Student: The target is a bacterial transcriptional regulator: MALFGASTEYILHSLLWLVENPEPVSSLDLAELQNIPAAFVAKQLPKLEKAGILKACEGLRGGYRLARPPEAINVLDVVDAVEGRKTLFNCQEIRGRCALFQDNPPEWASRGVCSIHGVMLRAEQAMRHELSQTSLADLVQSVRDKSPPPFLGEARSWFEERAQTRRTAQVRKRRQRDNQSIHPPQGKTNNA

The starting binder is a nanobody, numbered sequentially along its chain: DVQLVESGGGSVQAGGSLRLSCAASGRTSDILMIAWFRQAPGKEREFVVAINWKKGRASYADSVKGRFTISVDNAKDTVYLQMNSLKPEDTAVYYCAAVLPGTSFASSDAYWGLGTQVTVSS

The two are predicted to dock like this:
Amino acid sequence: MALFGASTEYILHSLLWLVENPEPVSSLDLAELQNIPAAFVAKQLPKLEKAGILKACEGLRGGYRLARPPEAINVLDVVDAVEGRKTLFNCQEIRGRCALFQDNPPEWASRGVCSIHGVMLRAEQAMRHELSQTSLADLVQSVRDKSPPPFLGEARSWFEERAQTRRTAQVRKRRQRDNQSIHPPQGKTNNA
Amino acid sequence: DVQLVESGGGSVQAGGSLRLSCAASGRTSDILMIAWFRQAPGKEREFVVAINWKKGRASYADSVKGRFTISVDNAKDTVYLQMNSLKPEDTAVYYCAAVLPGTSFASSDAYWGLGTQVTVSS
């Protein structure tokens, strides 16, 4: 079983697309481009807004965009927002409970952090250290180095077409509603 | 463990300038990035600018590009934010924040100063 769930993978990929697209992108479009569940993406993006990674934008061109430059968002930012800040190891300090000590633990048993706890803490710290060294800008640059140049333009055009289609449909729907709103003259309201 | 102390806040007329300082102490050699955030009354805290501690590369929010300049004095472990052409919309408490290996700005593990008030009168 993977230590990080699909949430982390899907959201990191979604953020890479947002780095490459200066206009806000809807959660639905992010999900459809990547062929992942739309309800899942929609559930995760507000967590990133609350963490100050994304900013929600309203209106016909609504969606999400980055709230900080990609250089100021590291992978650990994203992991913490999606998974929550968790300790990987909770020490029970059982070395001090040893029956052989009879309530009088020796100095070596209480000195510092126990060896097992120390190993686990260092493993957690190493993982967090590594995740904090890589920014979204670094990840995007790695993708650019591997992908053909037209690929980014194709994705950007795809988002733009979908945003335009939604905007055109909303304008048409509003015009139809306004045209159907026939308000014959009402009787006068007494102005008291 | 890093401690951050902001200074240089105050009141100024629109179009004026202020210079904020963020003095860092403790494990300053481990700092990856220092950033300024600001929070106006009734609004969410928002990003202003960040600087890579070692490389000196800065990244600015769009709302402050061309008006604000960040710099680092590594001899004093101090970050400066020069704020020019100030607008009433820049009124906020300005916070300095640092991330070290294993921390992030999104987590409670980031190191934050207590903030300094900047007030820009129209």
């Amino acid at each position: 079983m993977a230590l990080f769930g699909a949430s982390t993978e899907y959201i990191l990929h979604s953020l890479l697309w947002l780095v490459e697209n200066p206009e806000p992108v809807s959660s639905l479009d992010l999900a459809e481009l990547q062929n992942i569940p739309a309800a899942f993406v929609a559930k995760q993006l507000p967590k990133l807004e609350k963490a100050g990674i994304l900013k929600a934008c309203e209106g016909l061109r609504g969606g999400y965009r980055l709230a900080r430059p990609p250089e100021a968002i590291n992978v650990l930012d994203v992991v913490d927002a999606v998974e929550g800040r968790k300790t990987l190891f909770n020490c029970q300090e059982i070395r001090g409970r040893c029956a052989l000590f009879q309530d009088n633990p020796p100095e070596w048993a209480s000195r510092g952090v126990c060896s097992i706890h120390g190993v686990m803490l260092r493993a957690e710290q190493a993982m967090r250290h590594e995740l904090s060294q890589t920014s979204l800008a670094d990840l995007v640059q790695s993708v650019r180095d591997k992908s053909p140049p037209p690929f980014l333009g194709e994705a950007r055009s795809w988002f733009e077409e979908r945003a335009q289609t939604r905007r055109t449909a909303q304008v048409r729907k509003r015009r139809q509603r306004d045209n159907q709103s026939i308000h014959p003259p009402q009787g006068k309201t007494n102005n008291a | 463990d890093v401690q951050l102390v902001e200074s240089g806040g105050g009141s100024v007329q629109a179009g004026g300038s202020l210079r904020l300082s963020c003095a860092a102490s403790g494990r300053t050699s481990d700092i990856l990035m220092i950033a300024w955030f600001r929070q106006a009354p009734g609004k969410e805290r928002e990003f202003v600018v960040a600087i890579n501690w070692k490389k000196g590369r800065a990244s600015y929010a769009d709302s402050v590009k061309g008006r604000f300049t960040i710099s680092v004095d590594n001899a004093k472990d101090t970050v400066y934010l020069q704020m020019n052409s100030l607008k009433p919309e820049d009124t906020a408490v300005y916070y300095c924040a640092a991330v070290l290996p294993g921390t992030s700005f999104a987590s409670s593990d980031a190191y934050w100063g207590l903030g300094t008030q900047v007030t820009v009168s129209s």

Tutor: Every structure and outcome here is a computer prediction, not a laboratory measurement.

Student: What happens with glycine in place of the binder's Thr103 and glutamate in place of Asp109, both in CDR3?

Tutor: Thr103 grazes the target's Asn74, Leu76 and Ser132, while Asp109 forms salt bridges with target Arg85 and Arg128. The variant ranks lower than the start and has no reliable bound structure. Glycine may loosen the loop, but the effects of the two changes cannot be separated here.

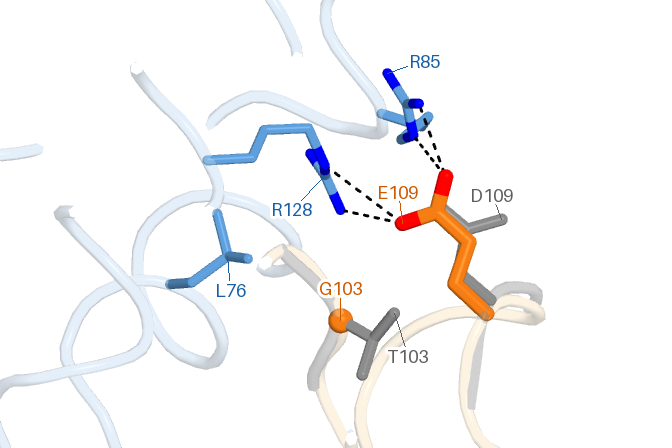
Glycine in place of Thr103 and glutamate in place of Asp109, with old side chains gray, new ones orange, and target Leu76, Arg85 and Arg128 blue. Dashes in these pictures mark polar contacts in a single prediction; the description keeps to bonds found in a majority of the models.

Student: What about valine in place of Pro101?

Tutor: This CDR3 proline rests against the target's His129. Predicted affinity is lower, and the binder's placement becomes uncertain. Valine is also nonpolar, but lacks the ring that restrains the backbone and probably shapes this loop.

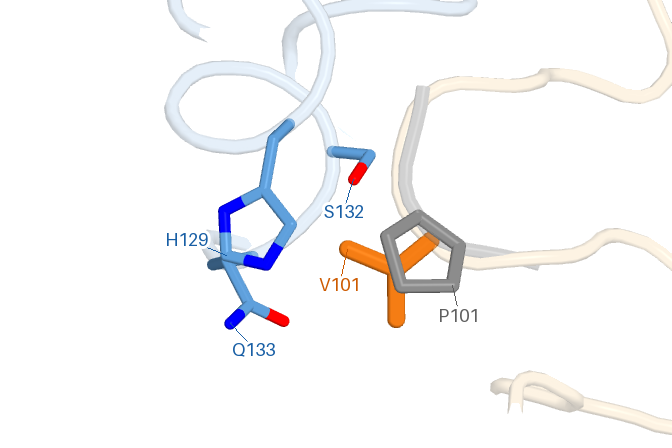
Valine in place of Pro101, with target His129, Ser132 and Gln133.

Student: And serine in place of Leu100, next door?

Tutor: Leu100 only brushes the target's Ser132. The change is predicted to be neutral, so the start remains the running best. Serine keeps that light touch, and binder Ser107 settles against target Asp80. The leucine's nonpolar bulk seems to add little.

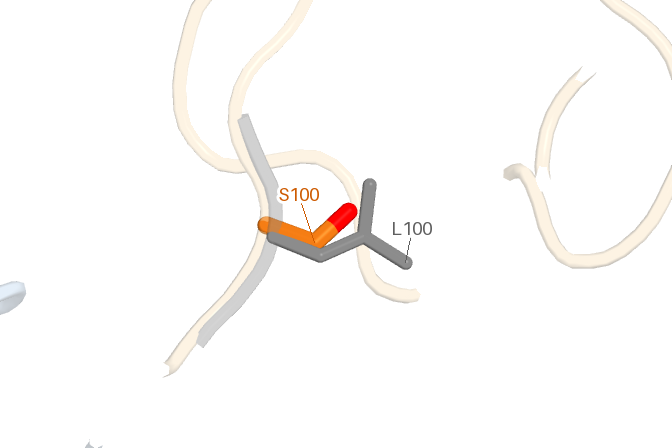
Serine in place of Leu100, with no target residue close enough to draw.

Student: How does aspartate in place of Ser107 fare?

Tutor: Ser107, in CDR3, has marginal contact with the target's Asp80 and Arg128. The variant ranks about the same and is not kept. Asp107 makes no lasting contact. Binder Asp62 gains a salt bridge to target Arg65, but binder Asp109 sits near the like-charged target Asp80. The binder also loses Met33's contact with target Ala72, Ser104's hydrogen bond to target Asp80, and Ala106's backbone hydrogen bond to target Asp77. The gain and losses may cancel.

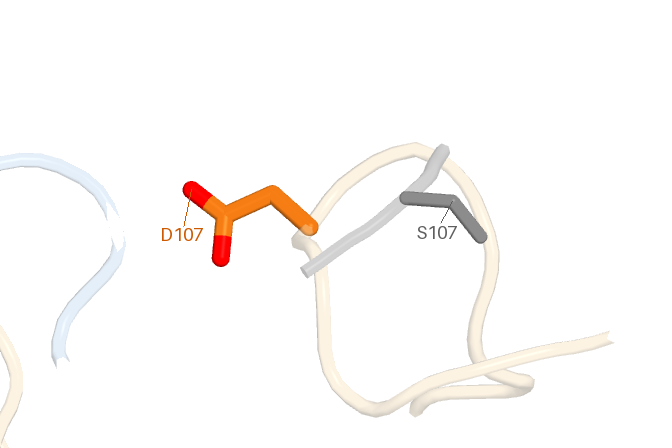
Aspartate in place of Ser107, with the old binder overlaid on the new pose.

Student: What does leucine in place of Asp109 do?

Tutor: It removes the charge that pairs with the target's Arg85 and Arg128. This variant is predicted to bind more weakly, and no dependable complex emerges. Leucine branches much like aspartate but cannot form salt bridges, which suggests that the charge matters.

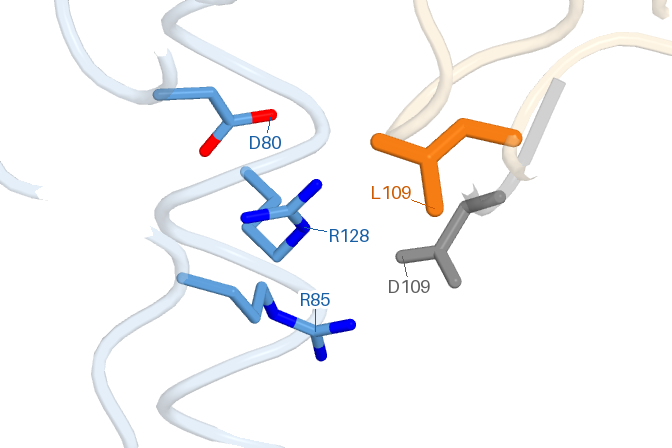
Leucine in place of Asp109, with target Asp80, Arg85 and Arg128.

Student: And arginine in place of Ser104?

Tutor: This CDR3 serine lies against the target's Leu76 and Asp77 and hydrogen bonds to its Asp77 and Asp80. The variant ranks lower, with its contacts unresolved. A positive charge might seem to suit those acids, but arginine is probably too large to sit so close to their helix.

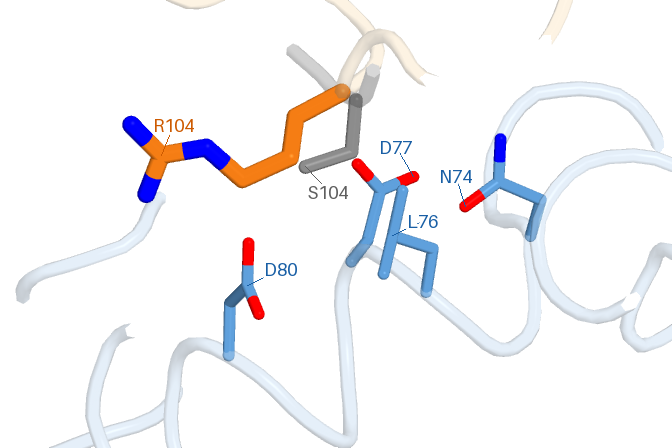
Arginine in place of Ser104, with target Asn74, Leu76, Asp77 and Asp80.

Student: What about lysine in place of Ser104?

Tutor: It replaces the same hydroxyl beside the target's Asp77 and Asp80. Predicted affinity is lower than for the start, and the binder has no clear position. Lysine is slimmer than arginine, yet its charge apparently cannot make up for its length.

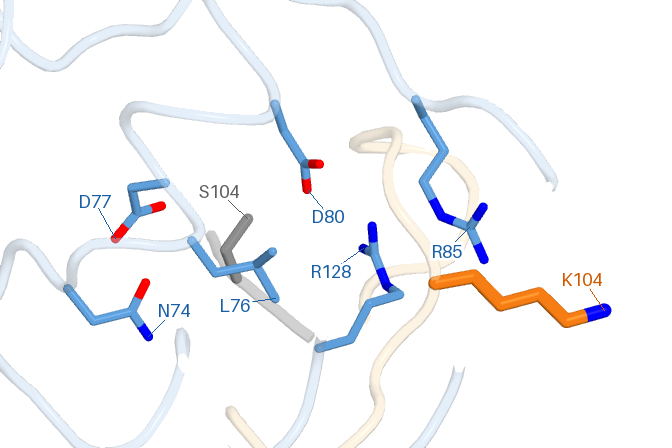
Lysine in place of Ser104, overlaid on the earlier pose, with target residues including Asp77, Asp80 and Arg85.

Student: And tyrosine in place of Ser104?

Tutor: Tyrosine has a hydroxyl, like the serine that bonds to those target aspartates, but carries it on a large ring. The change is predicted to be deleterious and leaves no trustworthy arrangement. Since charged and uncharged replacements both lose ground, size is the likely common cause.

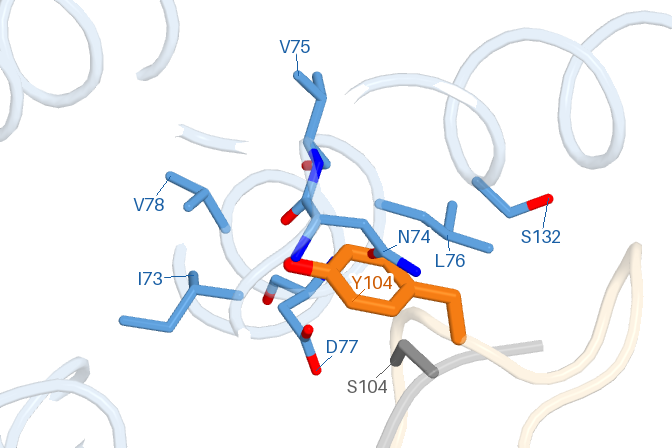
Tyrosine in place of Ser104, overlaid on the earlier pose, with target residues including Asn74, Leu76 and Asp77.

Student: What happens with alanine in place of Ser107?

Tutor: This is the serine that skims the target's Asp80 and Arg128. The variant ranks higher and becomes the running best. Ala107 has no persistent target contact. Binder Met33 leaves target Ala72, binder Ser104 loses its contact with target Leu76 and its hydrogen bond to target Asp80, and binder Asp109 lies close to that same acid. These contacts do not explain the gain, though alanine may favor a useful loop shape.

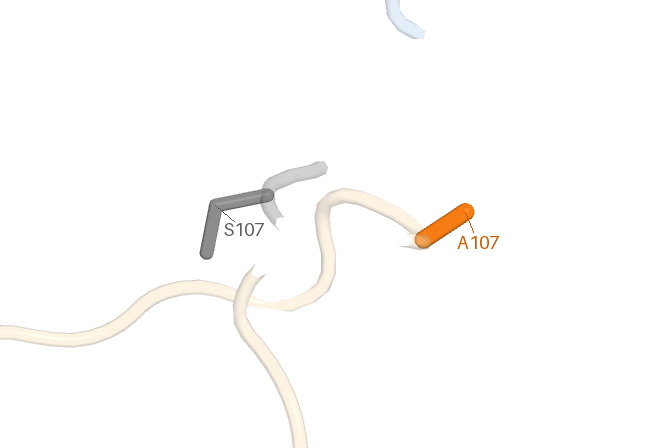
Alanine in place of Ser107, with the old binder overlaid on the new pose.

Student: With Ala107 carried forward, what about valine in place of Gly102 and leucine in place of Phe105?

Tutor: Both are in CDR3. Gly102's backbone hydrogen bonds to the target's Ser132, and Phe105 lightly meets target Arg68, Ala72 and Asp77. Predicted affinity is far lower, with no convincing bound structure. Valine may crowd the backbone's close approach, and leucine lacks the flat aromatic face. Either could be responsible.

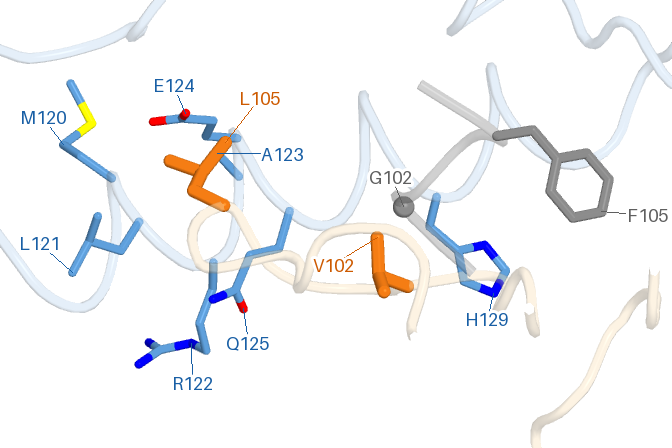
Valine in place of Gly102 and leucine in place of Phe105, overlaid on the earlier pose, with target Met120 through Gln125 and His129.

Student: And glutamate in place of Asp109, by itself?

Tutor: Asp109 bridges to the target's Arg85 and Arg128 while lying near its negative Asp80. The variant is predicted to bind more tightly, so Glu109 joins Ala107 in the running best. The salt bridges and the nearby like charge remain, while binder Ser104 loses its hydrogen bond to target Asp77. Glutamate's extra reach may meet the arginines more comfortably. This casts suspicion on Gly103 in the first variant, although that design also lacks Ala107.

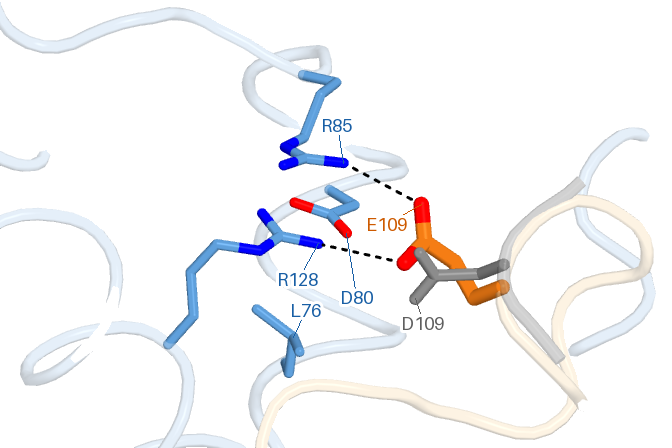
Glutamate in place of Asp109, with target Leu76, Asp80, Arg85 and Arg128.

Student: How about proline in place of Leu32, with valine in place of Pro101?

Tutor: Leu32, in CDR1, just reaches the target's Ser132 and Gln133, and Pro101 leans on target His129. The pair ranks far lower, and the interface cannot be placed reliably. Val101 is unfavorable alone in the starting design, so it probably contributes. Pro32 might also distort CDR1.

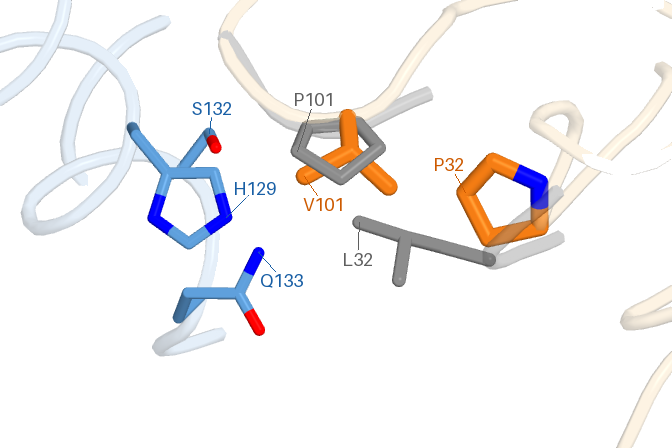
Proline in place of Leu32 and valine in place of Pro101, with target His129, Ser132 and Gln133.

Student: What about threonine in place of Arg57 and glycine in place of Ala58?

Tutor: Neither of these CDR2 residues holds a contact with the target. Predicted affinity is far higher, and both changes enter the running best. The new residues make no stable contact either, and binder Ser59 loses a hydrogen bond to target Glu71, so the contacts leave the gain unexplained. Removing a positive charge or freeing the backbone might help CDR2 settle, but neither change can take the credit alone.

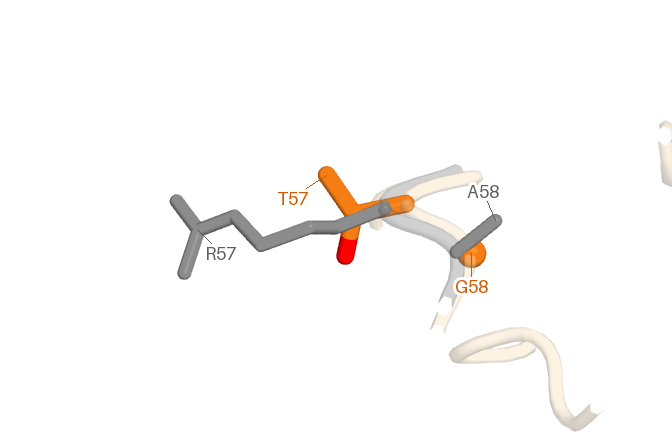
Threonine in place of Arg57 and glycine in place of Ala58, with no target residue near enough to show.

Student: What does lysine in place of Leu32 do?

Tutor: The leucine still grazes the target's Ser132 and Gln133. The variant is predicted to bind far more weakly. Lys32 retains only a faint contact with Gln133. Binder Phe105 loses its fit against target Arg68, while binder Ser104 regains its hydrogen bond to target Asp77. Perhaps leucine supports the neighboring loops, or a charge is costly at this edge.

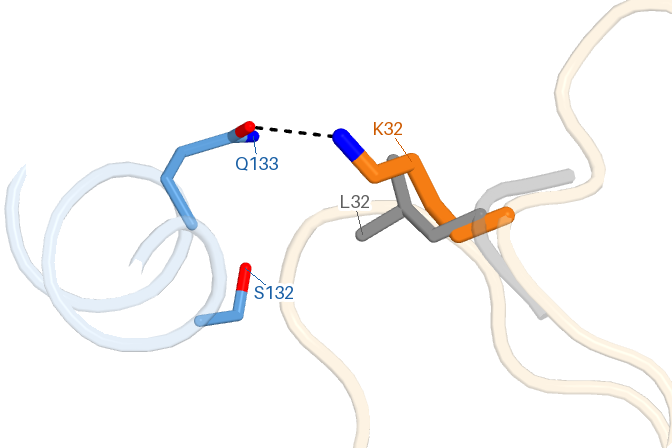
Lysine in place of Leu32, with target Ser132 and Gln133.

Student: And isoleucine in place of Ala50, with tyrosine in place of Phe105?

Tutor: Ala50, in CDR2, brushes the target's Ala72, and Phe105 sits against target Arg68 and Ala72. Together the changes are predicted to be strongly deleterious, leaving the complex poorly defined. Both add bulk near the same target alanine, so crowding is plausible, though neither is tested alone.

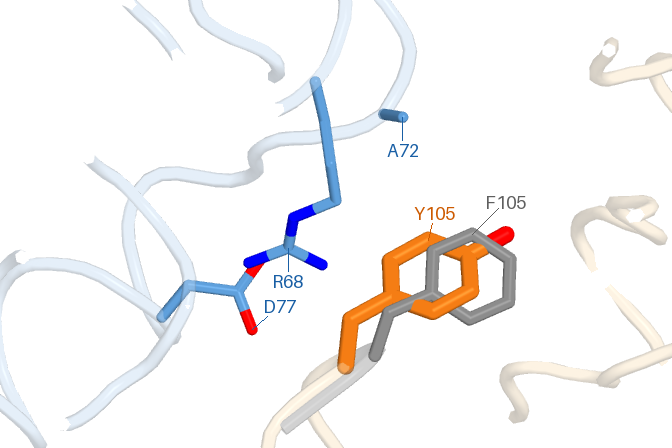
Tyrosine in place of Phe105, with target Arg68, Ala72 and Asp77.

Student: What about arginine in place of Met33 and leucine in place of Gly102?

Tutor: Met33, in CDR1, lies against the target's Glu71, and Gly102 makes its backbone hydrogen bond to target Ser132. The variant ranks far lower, with no dependable placement. Arginine could in principle pair with the glutamate, but nothing shows that it does. Both variants that replace Gly102 fall sharply, hinting at little room there, although each carries a second change.

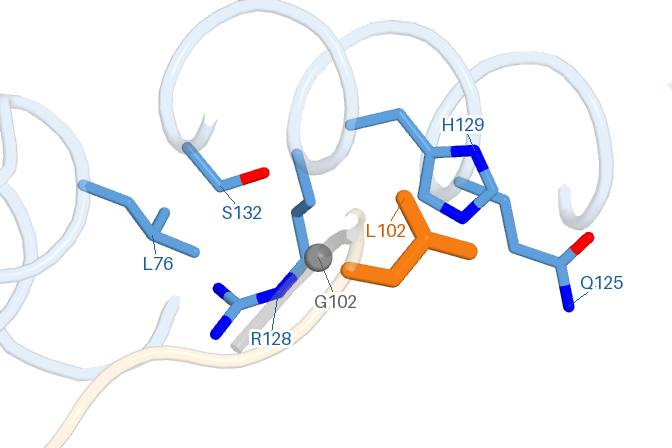
Leucine in place of Gly102, overlaid on the earlier pose, with target residues including Arg128, His129 and Ser132.

Student: How does serine in place of Thr103 fare?

Tutor: In the running best, Thr103 hydrogen bonds through its backbone to the target's Asn74. Predicted affinity is essentially unchanged, and threonine stays. Serine makes the same bond, so threonine's methyl group appears dispensable.

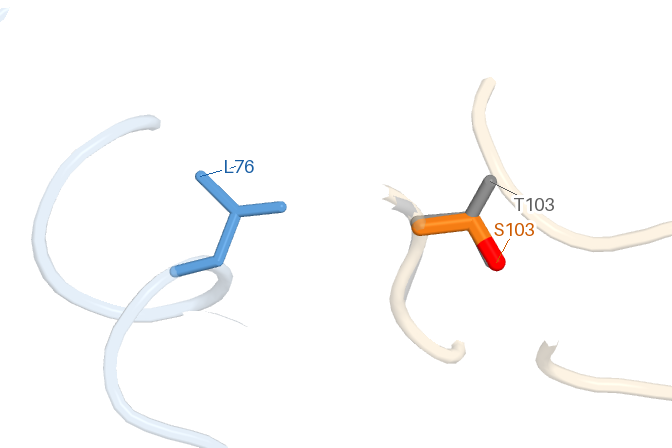
Serine in place of Thr103, with target Leu76.

Student: And glutamine in place of Ser104?

Tutor: Ser104 now rests against the target's Asp77 without its original hydrogen bonds. The variant ranks far lower, and its contacts cannot be assigned with confidence. Glutamine is polar and uncharged like serine, but longer, again suggesting a tight space.

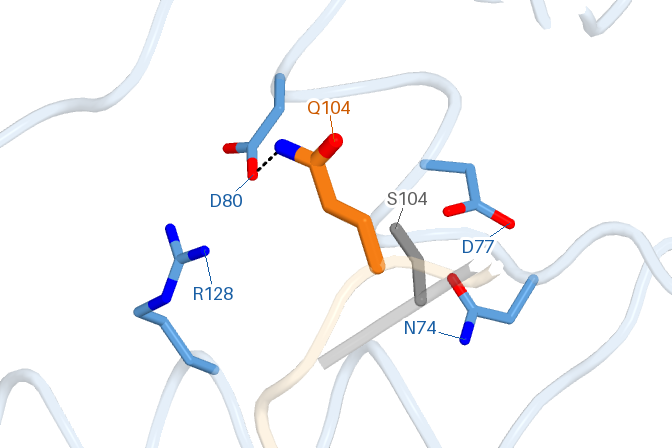
Glutamine in place of Ser104, with target Asn74, Asp77, Asp80 and Arg128.

Student: Which design is best overall?

Tutor: The one with threonine in place of Arg57, glycine in place of Ala58, alanine in place of Ser107 and glutamate in place of Asp109. It ranks far higher than the start, and its interface is predicted with confidence.

Its sequence is: DVQLVESGGGSVQAGGSLRLSCAASGRTSDILMIAWFRQAPGKEREFVVAINWKKGTGSYADSVKGRFTISVDNAKDTVYLQMNSLKPEDTAVYYCAAVLPGTSFAASEAYWGLGTQVTVSS

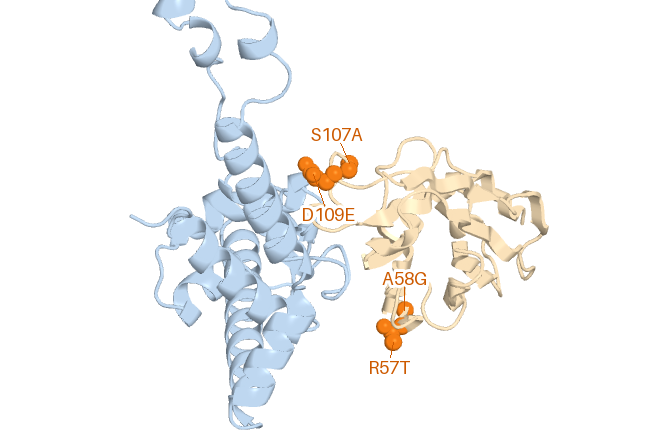
The whole final complex, with the target pale blue, the binder pale orange, and side chains that differ from the start as orange spheres.

Student: So what does this target want from a binder?

Tutor: The predictions favor a CDR3 that fits closely against the target's helices. Binder Pro101 meets target His129, the backbones of Gly102 and Thr103 bond to target Ser132 and Asn74 respectively, and a small Ser104 lies against target Asp77. Serine serves about as well as threonine at 103. Position 109 favors an acid for target Arg85 and Arg128, preferably glutamate when Ala107 is present.

Beside this, the binder's Phe47 and Phe105 offer aromatic faces to the target loop bearing Arg68 and Ala72, while binder Met33 and Ser59 meet target Glu71. Ala107 and the Thr57 and Gly58 pair are favored without steady contacts, so positions just off the interface deserve attention too.

The predictions argue against large side chains at binder position 104, even positive ones facing the target's acids, and against leucine at 109, valine at 101 and lysine at 32. Replacing Gly102 or Phe105 also looks risky, though that evidence comes only from paired changes.